The target is a HEPN domain-containing protein from Acidianus, with the sequence: MNTSSLASEFILRSLRNLKEAREAYDDGDKYYTLIRLNECLSNISNAILALYGVYLIEGDPISSLGYLIETRDLDEKSKSLILEIQELERNINVINYFDESSLKSPSVLARDKDLGSFLEKVTKIFEIVQNIFDEFHP

The starting antibody Fv, numbered sequentially along each chain, is: VH: DVKLVESGGGLVKPGGSLKLSCAASGFAFHTRWMSWVRQTPEKRLEWVAIIQHDGGEKYYSDSVKGRFTISRDNAKNTLYLQMSSLKSEDTAMYYCTRLGVSIGGRYYIDYWGQGTSVTVSS VL: DIQMTQSPASLSASVGETVTITCRASGNIRSALAWYQQKQGKSPQLLVYNANYLKDGVPSRFSGSGSGTQYSLKINSLQPEDFGSYYCQHYYSYPWTFGGGTKLEIK

Co-folded model of the target and the binder:
Amino acid sequence: MNTSSLASEFILRSLRNLKEAREAYDDGDKYYTLIRLNECLSNISNAILALYGVYLIEGDPISSLGYLIETRDLDEKSKSLILEIQELERNINVINYFDESSLKSPSVLARDKDLGSFLEKVTKIFEIVQNIFDEFHP
Amino acid sequence: DVKLVESGGGLVKPGGSLKLSCAASGFAFHTRWMSWVRQTPEKRLEWVAIIQHDGGEKYYSDSVKGRFTISRDNAKNTLYLQMSSLKSEDTAMYYCTRLGVSIGGRYYIDYWGQGTSVTVSS
Amino acid sequence: DIQMTQSPASLSASVGETVTITCRASGNIRSALAWYQQKQGKSPQLLVYNANYLKDGVPSRFSGSGSGTQYSLKINSLQPEDFGSYYCQHYYSYPWTFGGGTKLEIK
């Protein structure tokens, strides 16, 4: 099906993002690590949306996952996964904005983050989504 | 349910060739890196080869490099191991394995097949 | 190449006991370590990956620990179905290598 083919492409993009994030992490490039992890979450989110027949031409796939919670009969595992993706993105994405209250740049904020923990969480999310995709693929 | 079913093993003389197959089902084969691992008669486990989801990257243990070729056909959900110039040391149970992604994008074995036996004897 | 030294090679224990199997890597593998169980006549099955992550469906009496070069698999409250062989394996870099195995026998 067209949406299954699209979902698998986003899964493969996510896999590349995860590899690149790990390489950046090993090199000590904290900012780039977070950028690749955010891209990974976006591709993971697009894969989930595609599995449920939702294709975004424009917009934020991570915020759009809430649409599935509202419109589909999801089990609790899937709901928890979506909520975890959205919460993690909020923590990672804060580095993309200038912090007015502290006047810190994205590079300084990246140094204050636990990058190892984020890498671990995104890897677990990817593995769960890959297993969900396997269930849709006969 | 993830299924990996190997075939193509048998008895072969030193210097001979065999081609092993692994039929995969129950998961999206084309999104997974795959590998071959063998178990010797002494029960030691030895990694043989690994292949990227699209066949782009391949890595071999030194003991088989130049003699074995890992390949895959994603349209048939099948993994292959072409073995050539076989030696008595290649006698083993050969397992097809599926890989998951661990922390940091490294690959670990999450499922093992049933195995196919290869005996290299004069 | 990184070599895995697994101990003990064999182990006898009674149902209800707690046992620990250890693996030492010849270089830092940064928790890229898996543990497998192989019952007689069967293929290996994954128990633990990333040193301490339990595969879904594996009983919680199994646990992995360690970092750097030293790793352990602990089986609490040993059950009859737990006997068999156990292997550690690193996947930090190529080549992947396995420990020599531990045969767990029930007294």
């Amino acid at each position: 099906m067209n949406t299954s083919s699209l979902a698998s492409e986003f899964i493969l993009r996510s896999l590349r993002n995860l590899k690149e994030a790990r390489e950046a992490y090993d090199d000590g490039d904290k900012y780039y690590t977070l950028i690749r992890l955010n891209e990974c979450l976006s591709n993971i989110s697009n894969a989930i949306l595609a599995l449920y027949g939702v294709y975004l031409i424009e917009g934020d796939p991570i915020s759009s996952l809430g649409y599935l919670i509202e419109t589909r009969d999801l089990d609790e595992k899937s709901k928890s996964l979506i909520l975890e993706i959205q919460e993690l993105e909020r923590n990672i994405n804060v580095i993309n904005y200038f912090d007015e209250s502290s006047l810190k740049s994205p590079s300084v904020l990246a140094r204050d983050k636990d990058l190892g923990s984020f890498l671990e969480k995104v890897t677990k999310i990817f593995e769960i989504v890959q297993n969900i995709f396997d269930e849709f693929h006969p | 349910d993830v299924k990996l079913v190997e075939s193509g093993g048998g008895l072969v003389k030193p210097g001979g060739s065999l081609k092993l197959s692994c039929a995969a089902s129950g998961f999206a084969f084309h999104t997974r890196w795959m590998s071959w691992v063998r178990q010797t008669p002494e029960k030691r486990l030895e990694w043989v080869a690994i292949i990227q989801h699209d066949g782009g990257e391949k890595y071999y243990s030194d003991s088989v490099k130049g003699r074995f070729t890992i390949s895959r056909d994603n349209a048939k959900n099948t993994l292959y191991l072409q073995m050539s110039s076989l030696k008595s040391e290649d006698t083993a149970m050969y397992y097809c394995t599926r890989l998951g992604v661990s922390i940091g994008g490294r690959y670990y074995i999450d499922y093992w097949g049933q195995g196919t036996s290869v005996t290299v004897s004069s | 190449d990184i070599q895995m030294t697994q101990s003990p090679a064999s182990l006898s224990a009674s149902v209800g006991e707690t046992v620990t199997i250890t693996c030492r890597a010849s270089g830092n593998i940064r928790s890229a370590l898996a543990w497998y169980q192989q019952k007689q006549g069967k293929s290996p099955q994954l128990l633990v990956y990333n040193a301490n992550y339990l595969k879904d469906g594996v009983p919680s009496r199994f646990s992995g620990s360690g970092s750097g070069t030293q790793y352990s698999l602990k089986i609490n409250s040993l059950q009859p179905e737990d006997f068999g062989s156990y292997y550690c394996q690193h996947y930090y870099s190529y080549p992947w290598t396995f420990g020599g195995g531990t045969k767990l026998e029930i007294k």

All structures and binding outcomes here are computed predictions, not laboratory measurements.

The first step makes heavy-chain T31->D and R98->E. T31, in CDR-H1, lies against target L12 and hydrogen-bonds to Q130, while R98, in CDR-H3, forms a salt bridge with target D134. Computed binding goes down, and the variant cannot be placed reliably. An acid facing D134 would probably be repelled, and another beside L12 may be costly to bury.

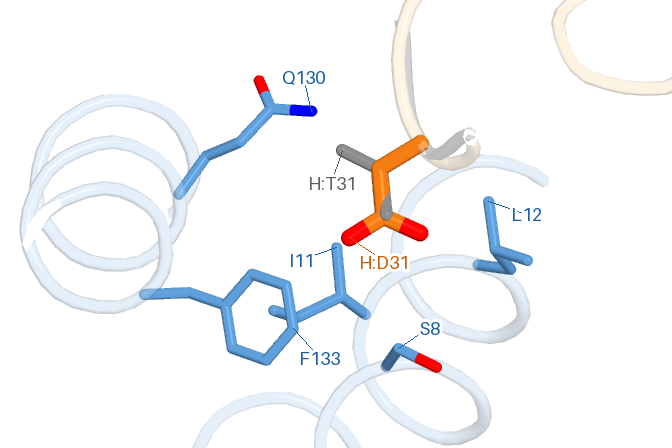
Heavy-chain T31->D overlaid on the earlier pose near target L12 and Q130, with the old side chain gray, the new orange and target residues blue. Here and below, any dashes link polar atoms that lie close in one sampled model; only those that persist from model to model count as bonds in the text.

Heavy-chain S102->G and G105->Y alter CDR-H3, where S102 grazes target T123 and G105 grazes target R22. Computed binding goes up sharply, making this the best design so far. G102 remains peripheral, but Y105 spreads across target L15, L18, K19 and R22. Its ring plausibly covers the leucines and the aliphatic stems of the basic residues, although the two substitutions are not separated.

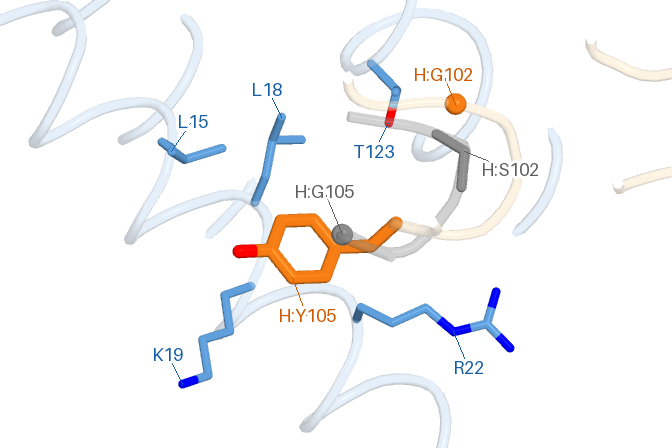
Heavy-chain G105->Y and S102->G with target L15, L18, K19, R22 and T123.

Heavy-chain I103->N and R106->Y come with light-chain A32->V. I103 skims target E120, R106 sits near the like charge of target R22, and A32 has no steady contact. The result is a large drop in computed binding. N103 makes a backbone hydrogen bond to target R22, while Y106 and V32 offer little. Heavy-chain Y105 leaves target L15 and L18, a loss that may outweigh any relief of repulsion.

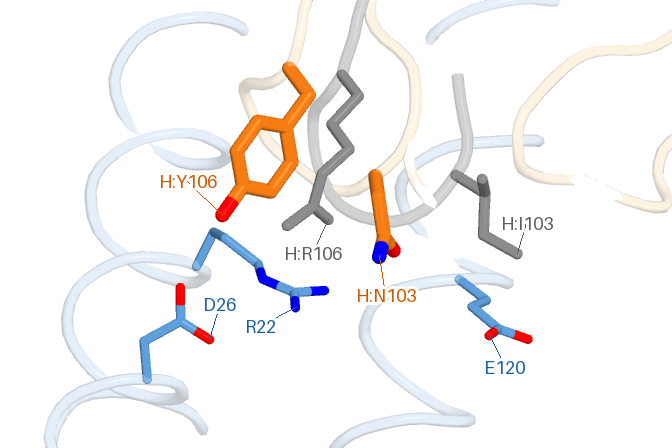
Heavy-chain I103->N and R106->Y with target R22, D26 and E120.

The next step combines heavy-chain G26->D, R98->Q and Y108->H. G26 brushes target D134, R98 pairs with that aspartate, and Y108 hydrogen-bonds to target E127. Computed binding goes down steeply, leaving no dependable model of the complex. Removing a positive partner of D134 while adding an acid nearby is a likely cause.

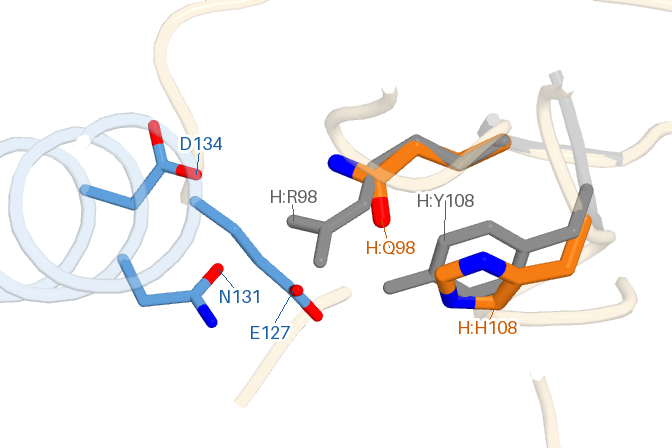
Heavy-chain R98->Q and Y108->H overlaid on the earlier pose near target E127 and D134.

Heavy-chain G102->F and Y105->G accompany light-chain Y53->R. G102 is at the edge of target T123, Y105 covers the patch around target L15 and L18, and Y53 hydrogen-bonds to target E120 and leans on K124. Computed binding goes far down, and the pose is uncertain. A ring at 102 apparently cannot replace the one at 105, though R53 might also repel target K124.

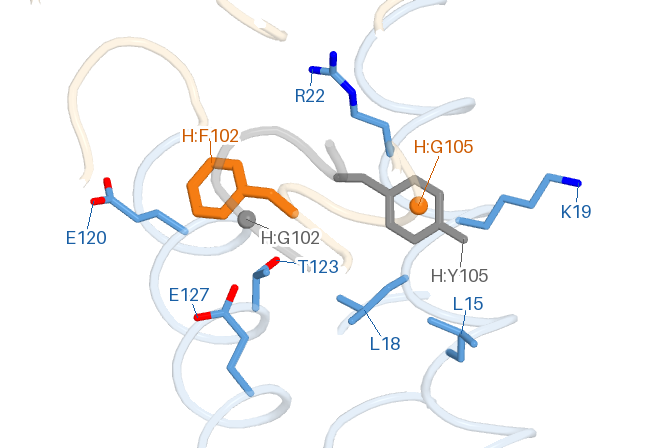
Heavy-chain Y105->G and G102->F with target L15, L18, R22 and T123.

Heavy-chain R32->S, G102->Y and G104->D follow. R32 rests on target Q130, hydrogen-bonds to N131 and pairs with D134; the glycines lightly touch target T123 and R22, respectively. Down goes computed binding, by a wide margin and without a trustworthy pose. Serine cannot reproduce the arginine's reach or charge, and replacing both glycines may strain the loop.

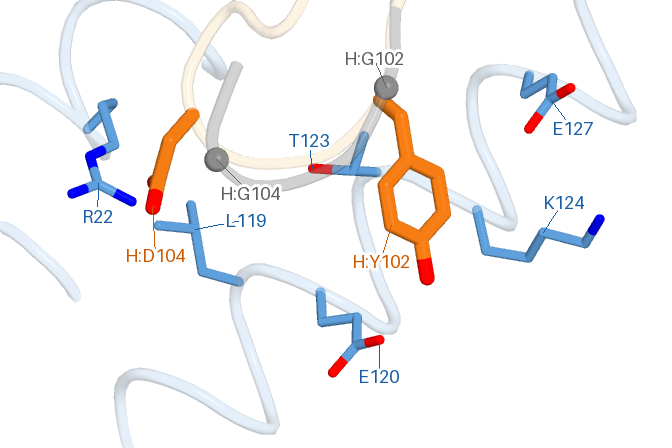
Heavy-chain G104->D and G102->Y overlaid on the earlier pose near target R22, E120 and T123.

Another step joins heavy-chain F27->H and E57->K with light-chain Y53->D. F27 lies against target D134, E57 in CDR-H2 forms a salt bridge with target K19, and Y53 contacts target E120 and K124. Computed binding again goes down heavily, with no reliable placement. Like charges may be responsible, since K57 would face target K19 and D53 would approach target E120.

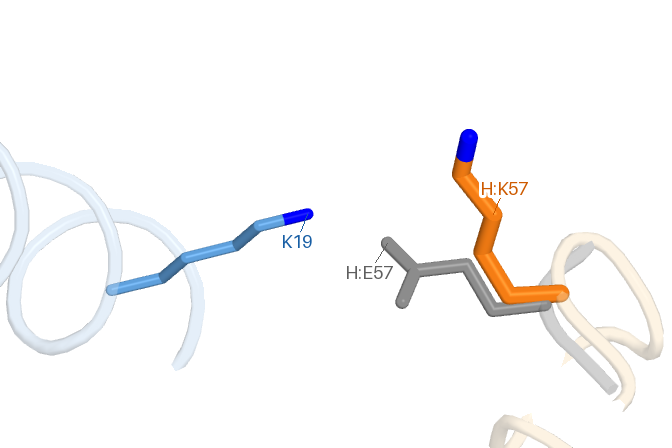
Heavy-chain E57->K overlaid on the earlier pose near target K19.

Heavy-chain T31->L is paired with light-chain Y49->E. T31 touches target I11 and L12 and hydrogen-bonds to Q130; the framework residue Y49 hydrogen-bonds to target K124 and E127. Computed binding holds about level, so neither substitution is kept. L31 extends its contacts to target S8 and F133 but keeps only the backbone bond to Q130. E49 pairs with target K124 yet sits near the like charge of E127, so gains and costs may cancel.

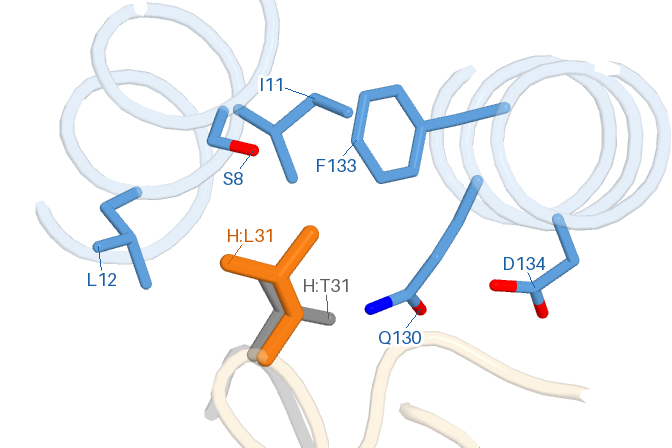
Heavy-chain T31->L with target S8, I11, L12, Q130 and F133.

Heavy-chain I103->L and Y105->K are tried with light-chain Y49->A. I103 has only marginal contact with target E120, Y105 spans target L15, L18, K19 and R22, and Y49 bonds to target K124 and E127. Computed binding goes down markedly, and the complex is too uncertain to read. Lysine probably suits a site flanked by K19 and R22 poorly, while alanine gives up the light-chain hydrogen bonds.

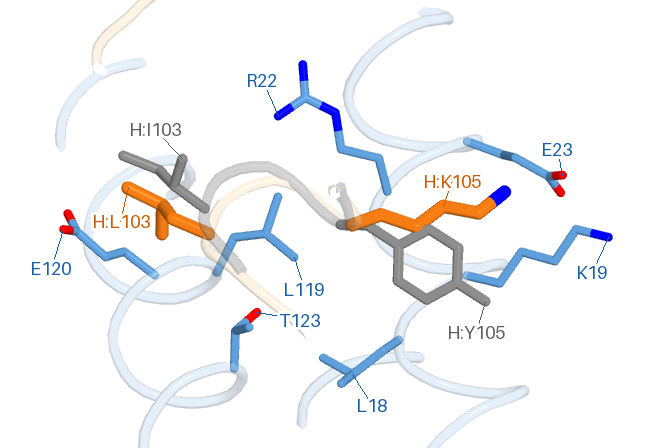
Heavy-chain Y105->K and I103->L overlaid on the earlier pose near target K19, R22 and E120.

Heavy-chain T31->Y and Y105->Q change the residues covering target I11 and L12 and target L15 and L18, respectively. A large fall in computed binding follows. Y31 reaches target F133 and hydrogen-bonds to S8, while heavy-chain H30 loses its own bond to that serine. Q105 hydrogen-bonds to target R22, E120 and T123 but leaves L15 and K19. These polar bonds seem a poor trade for aromatic coverage, although Y31 may share the cost.

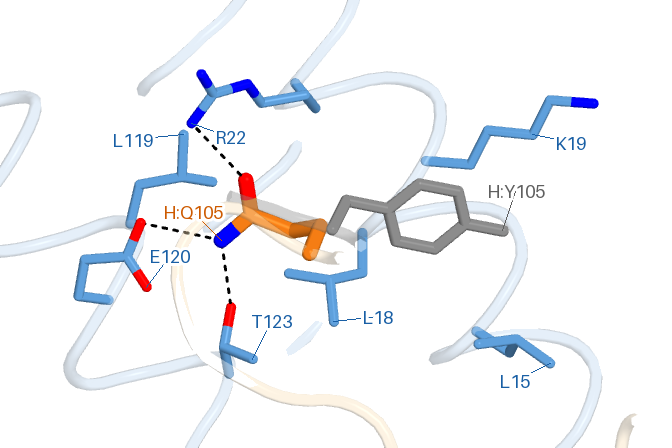
Heavy-chain Y105->Q with target L15, L18, R22, E120 and T123.

Heavy-chain T31->L, I103->N and Y107->F come next. T31 contacts target I11, L12 and Q130, while I103 and Y107 only graze target E120 and L15, respectively. Computed binding goes up, and all three substitutions enter the best design so far. L31 nestles among target S8, I11, L12 and F133, and F107 makes no lasting contact. The backbones of heavy-chain V101, N103 and G104 gain hydrogen bonds to target E127, R22 and T123, respectively. A better-seated CDR-H3 may explain the gain, but L31 and N103 each appeared earlier without improvement, so the credit goes to the combination.

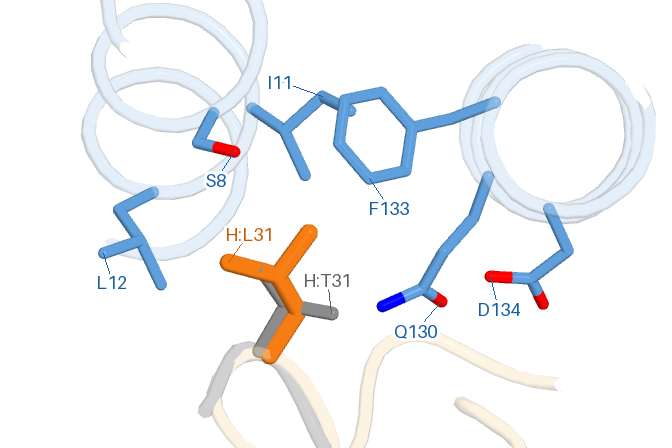
Heavy-chain T31->L with target S8, I11, L12 and F133.

Heavy-chain L31->V, R98->H and Y108->N replace the leucine at that hydrophobic patch, a salt-bridge partner of target D134 and a hydrogen-bond partner of target E127. This time computed binding goes down. The pose shifts, V31 retains only target L12 and F133, and neither H98 nor N108 holds a steady contact. Heavy-chain E57 also parts from target K19. The shorter side chains probably cannot reach the former partners.

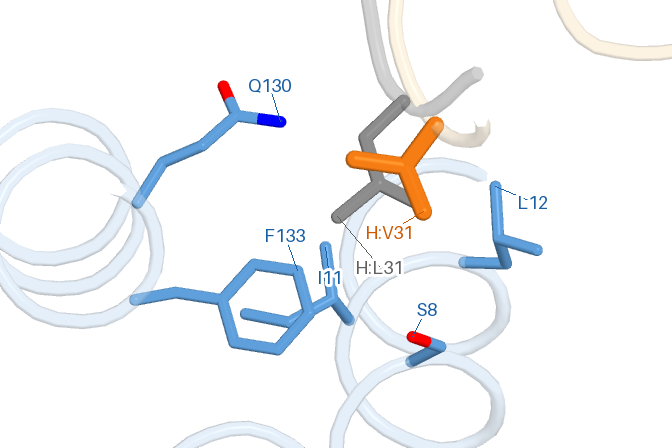
Heavy-chain L31->V with target I11, L12 and F133.

Heavy-chain L31->T and Y105->G restore starting residues, alongside R106->Y. L31 and Y105 cover the target's two hydrophobic patches, and R106 lies against target R22. Computed binding goes down substantially. T31 regains its side-chain bond to target Q130 but misses I11 and L12, G105 scarcely reaches target L18 and K19, and Y106 rests on target R22. Uncovering both patches, together with losing the salt bridge to target K19, is the likely cost.

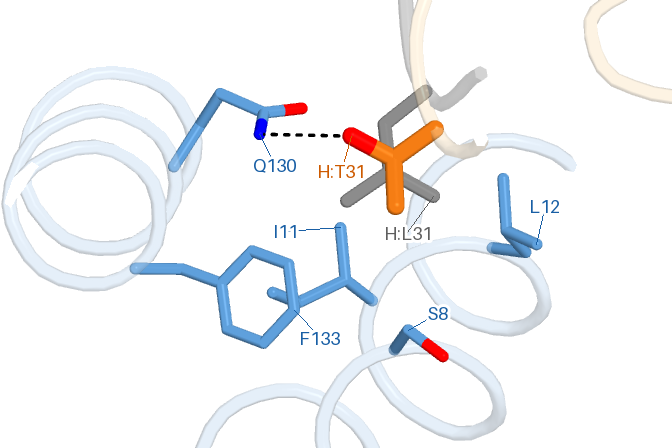
Heavy-chain L31->T with target S8, I11, L12, Q130 and F133.

Heavy-chain N103->D and Y105->W alter residues that both meet target R22, N103 through its backbone and Y105 as part of its broad contact around L15 and L18. Computed binding goes down a long way. D103 adds a salt bridge to target R22 but approaches the like charge of E120, and W105 loses target L18. Repulsion and a poorer ring fit are plausible, though these modest contact changes do not fully explain so large a drop.

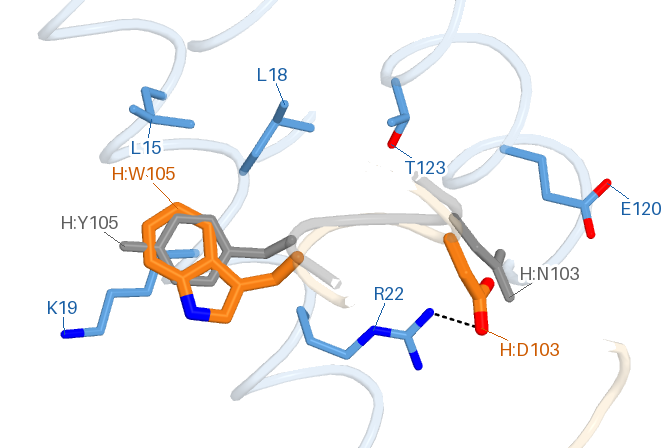
Heavy-chain Y105->W and N103->D with target L15, L18, R22 and E120.

Heavy-chain H30->R and D110->M are combined with light-chain Y49->E. H30 now only skims target S8 and L12, D110 has no steady contact, and Y49 brushes target E127. Computed binding goes up, and all three are retained. R30 hydrogen-bonds to target S8, M110 lies against target E127, and E49 pairs with target K124. Heavy-chain R32 gains a salt bridge to target E127 as heavy-chain Y108 lets go of it. Removing the acid at 110 may free R32 for this pairing, although no substitution is isolated.

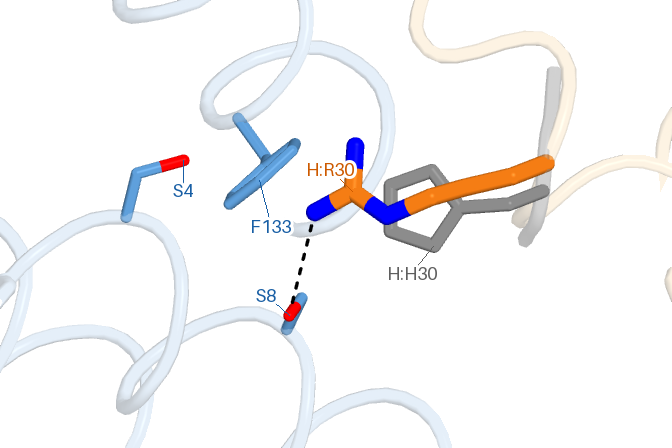
Heavy-chain H30->R with target S4, S8 and F133.

This design is the best overall, with a confidently modelled interface and computed binding far above the start. It carries heavy-chain H30->R, T31->L, S102->G, I103->N, G105->Y, Y107->F and D110->M, plus light-chain Y49->E: VH: DVKLVESGGGLVKPGGSLKLSCAASGFAFRLRWMSWVRQTPEKRLEWVAIIQHDGGEKYYSDSVKGRFTISRDNAKNTLYLQMSSLKSEDTAMYYCTRLGVGNGYRFYIMYWGQGTSVTVSS VL: DIQMTQSPASLSASVGETVTITCRASGNIRSALAWYQQKQGKSPQLLVENANYLKDGVPSRFSGSGSGTQYSLKINSLQPEDFGSYYCQHYYSYPWTFGGGTKLEIK

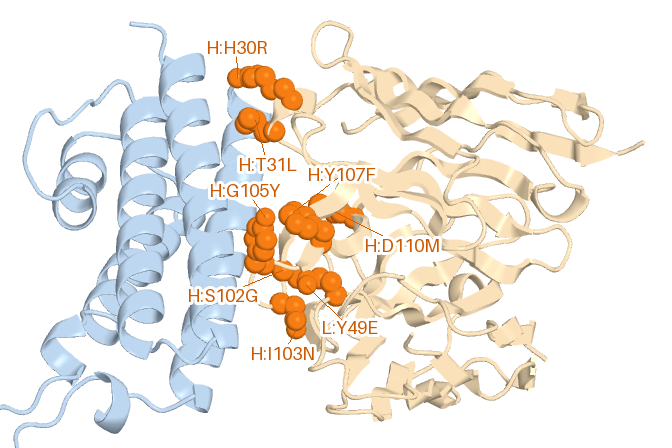
The final complex, with the target pale blue, the binder pale orange and side chains that differ from the start as orange spheres.

Against this target, the predictions favor hydrophobic coverage supported by matched charges. Heavy-chain 105 is best served by tyrosine over target L15, L18, K19 and R22; every variant replacing it fares much worse, though always alongside other substitutions. Leucine at heavy-chain 31 suits target I11, L12 and F133. Glycines at heavy-chain 102 and 104 and a neutral asparagine at 103 accompany a loop that bonds to the target through its backbone.

The favored charges are arginines at heavy-chain 32 and 98 facing target D134, with R32 also reaching E127, and glutamates at heavy-chain 57 and light-chain 49 facing target K19 and K124. Heavy-chain R30 supplies a hydrogen bond to target S8. The predictions argue against breaking the established salt bridges, placing acids near target D134 or E120, putting bulky rings at heavy-chain 102, and trading the tyrosine's broad contact for extra polar bonds.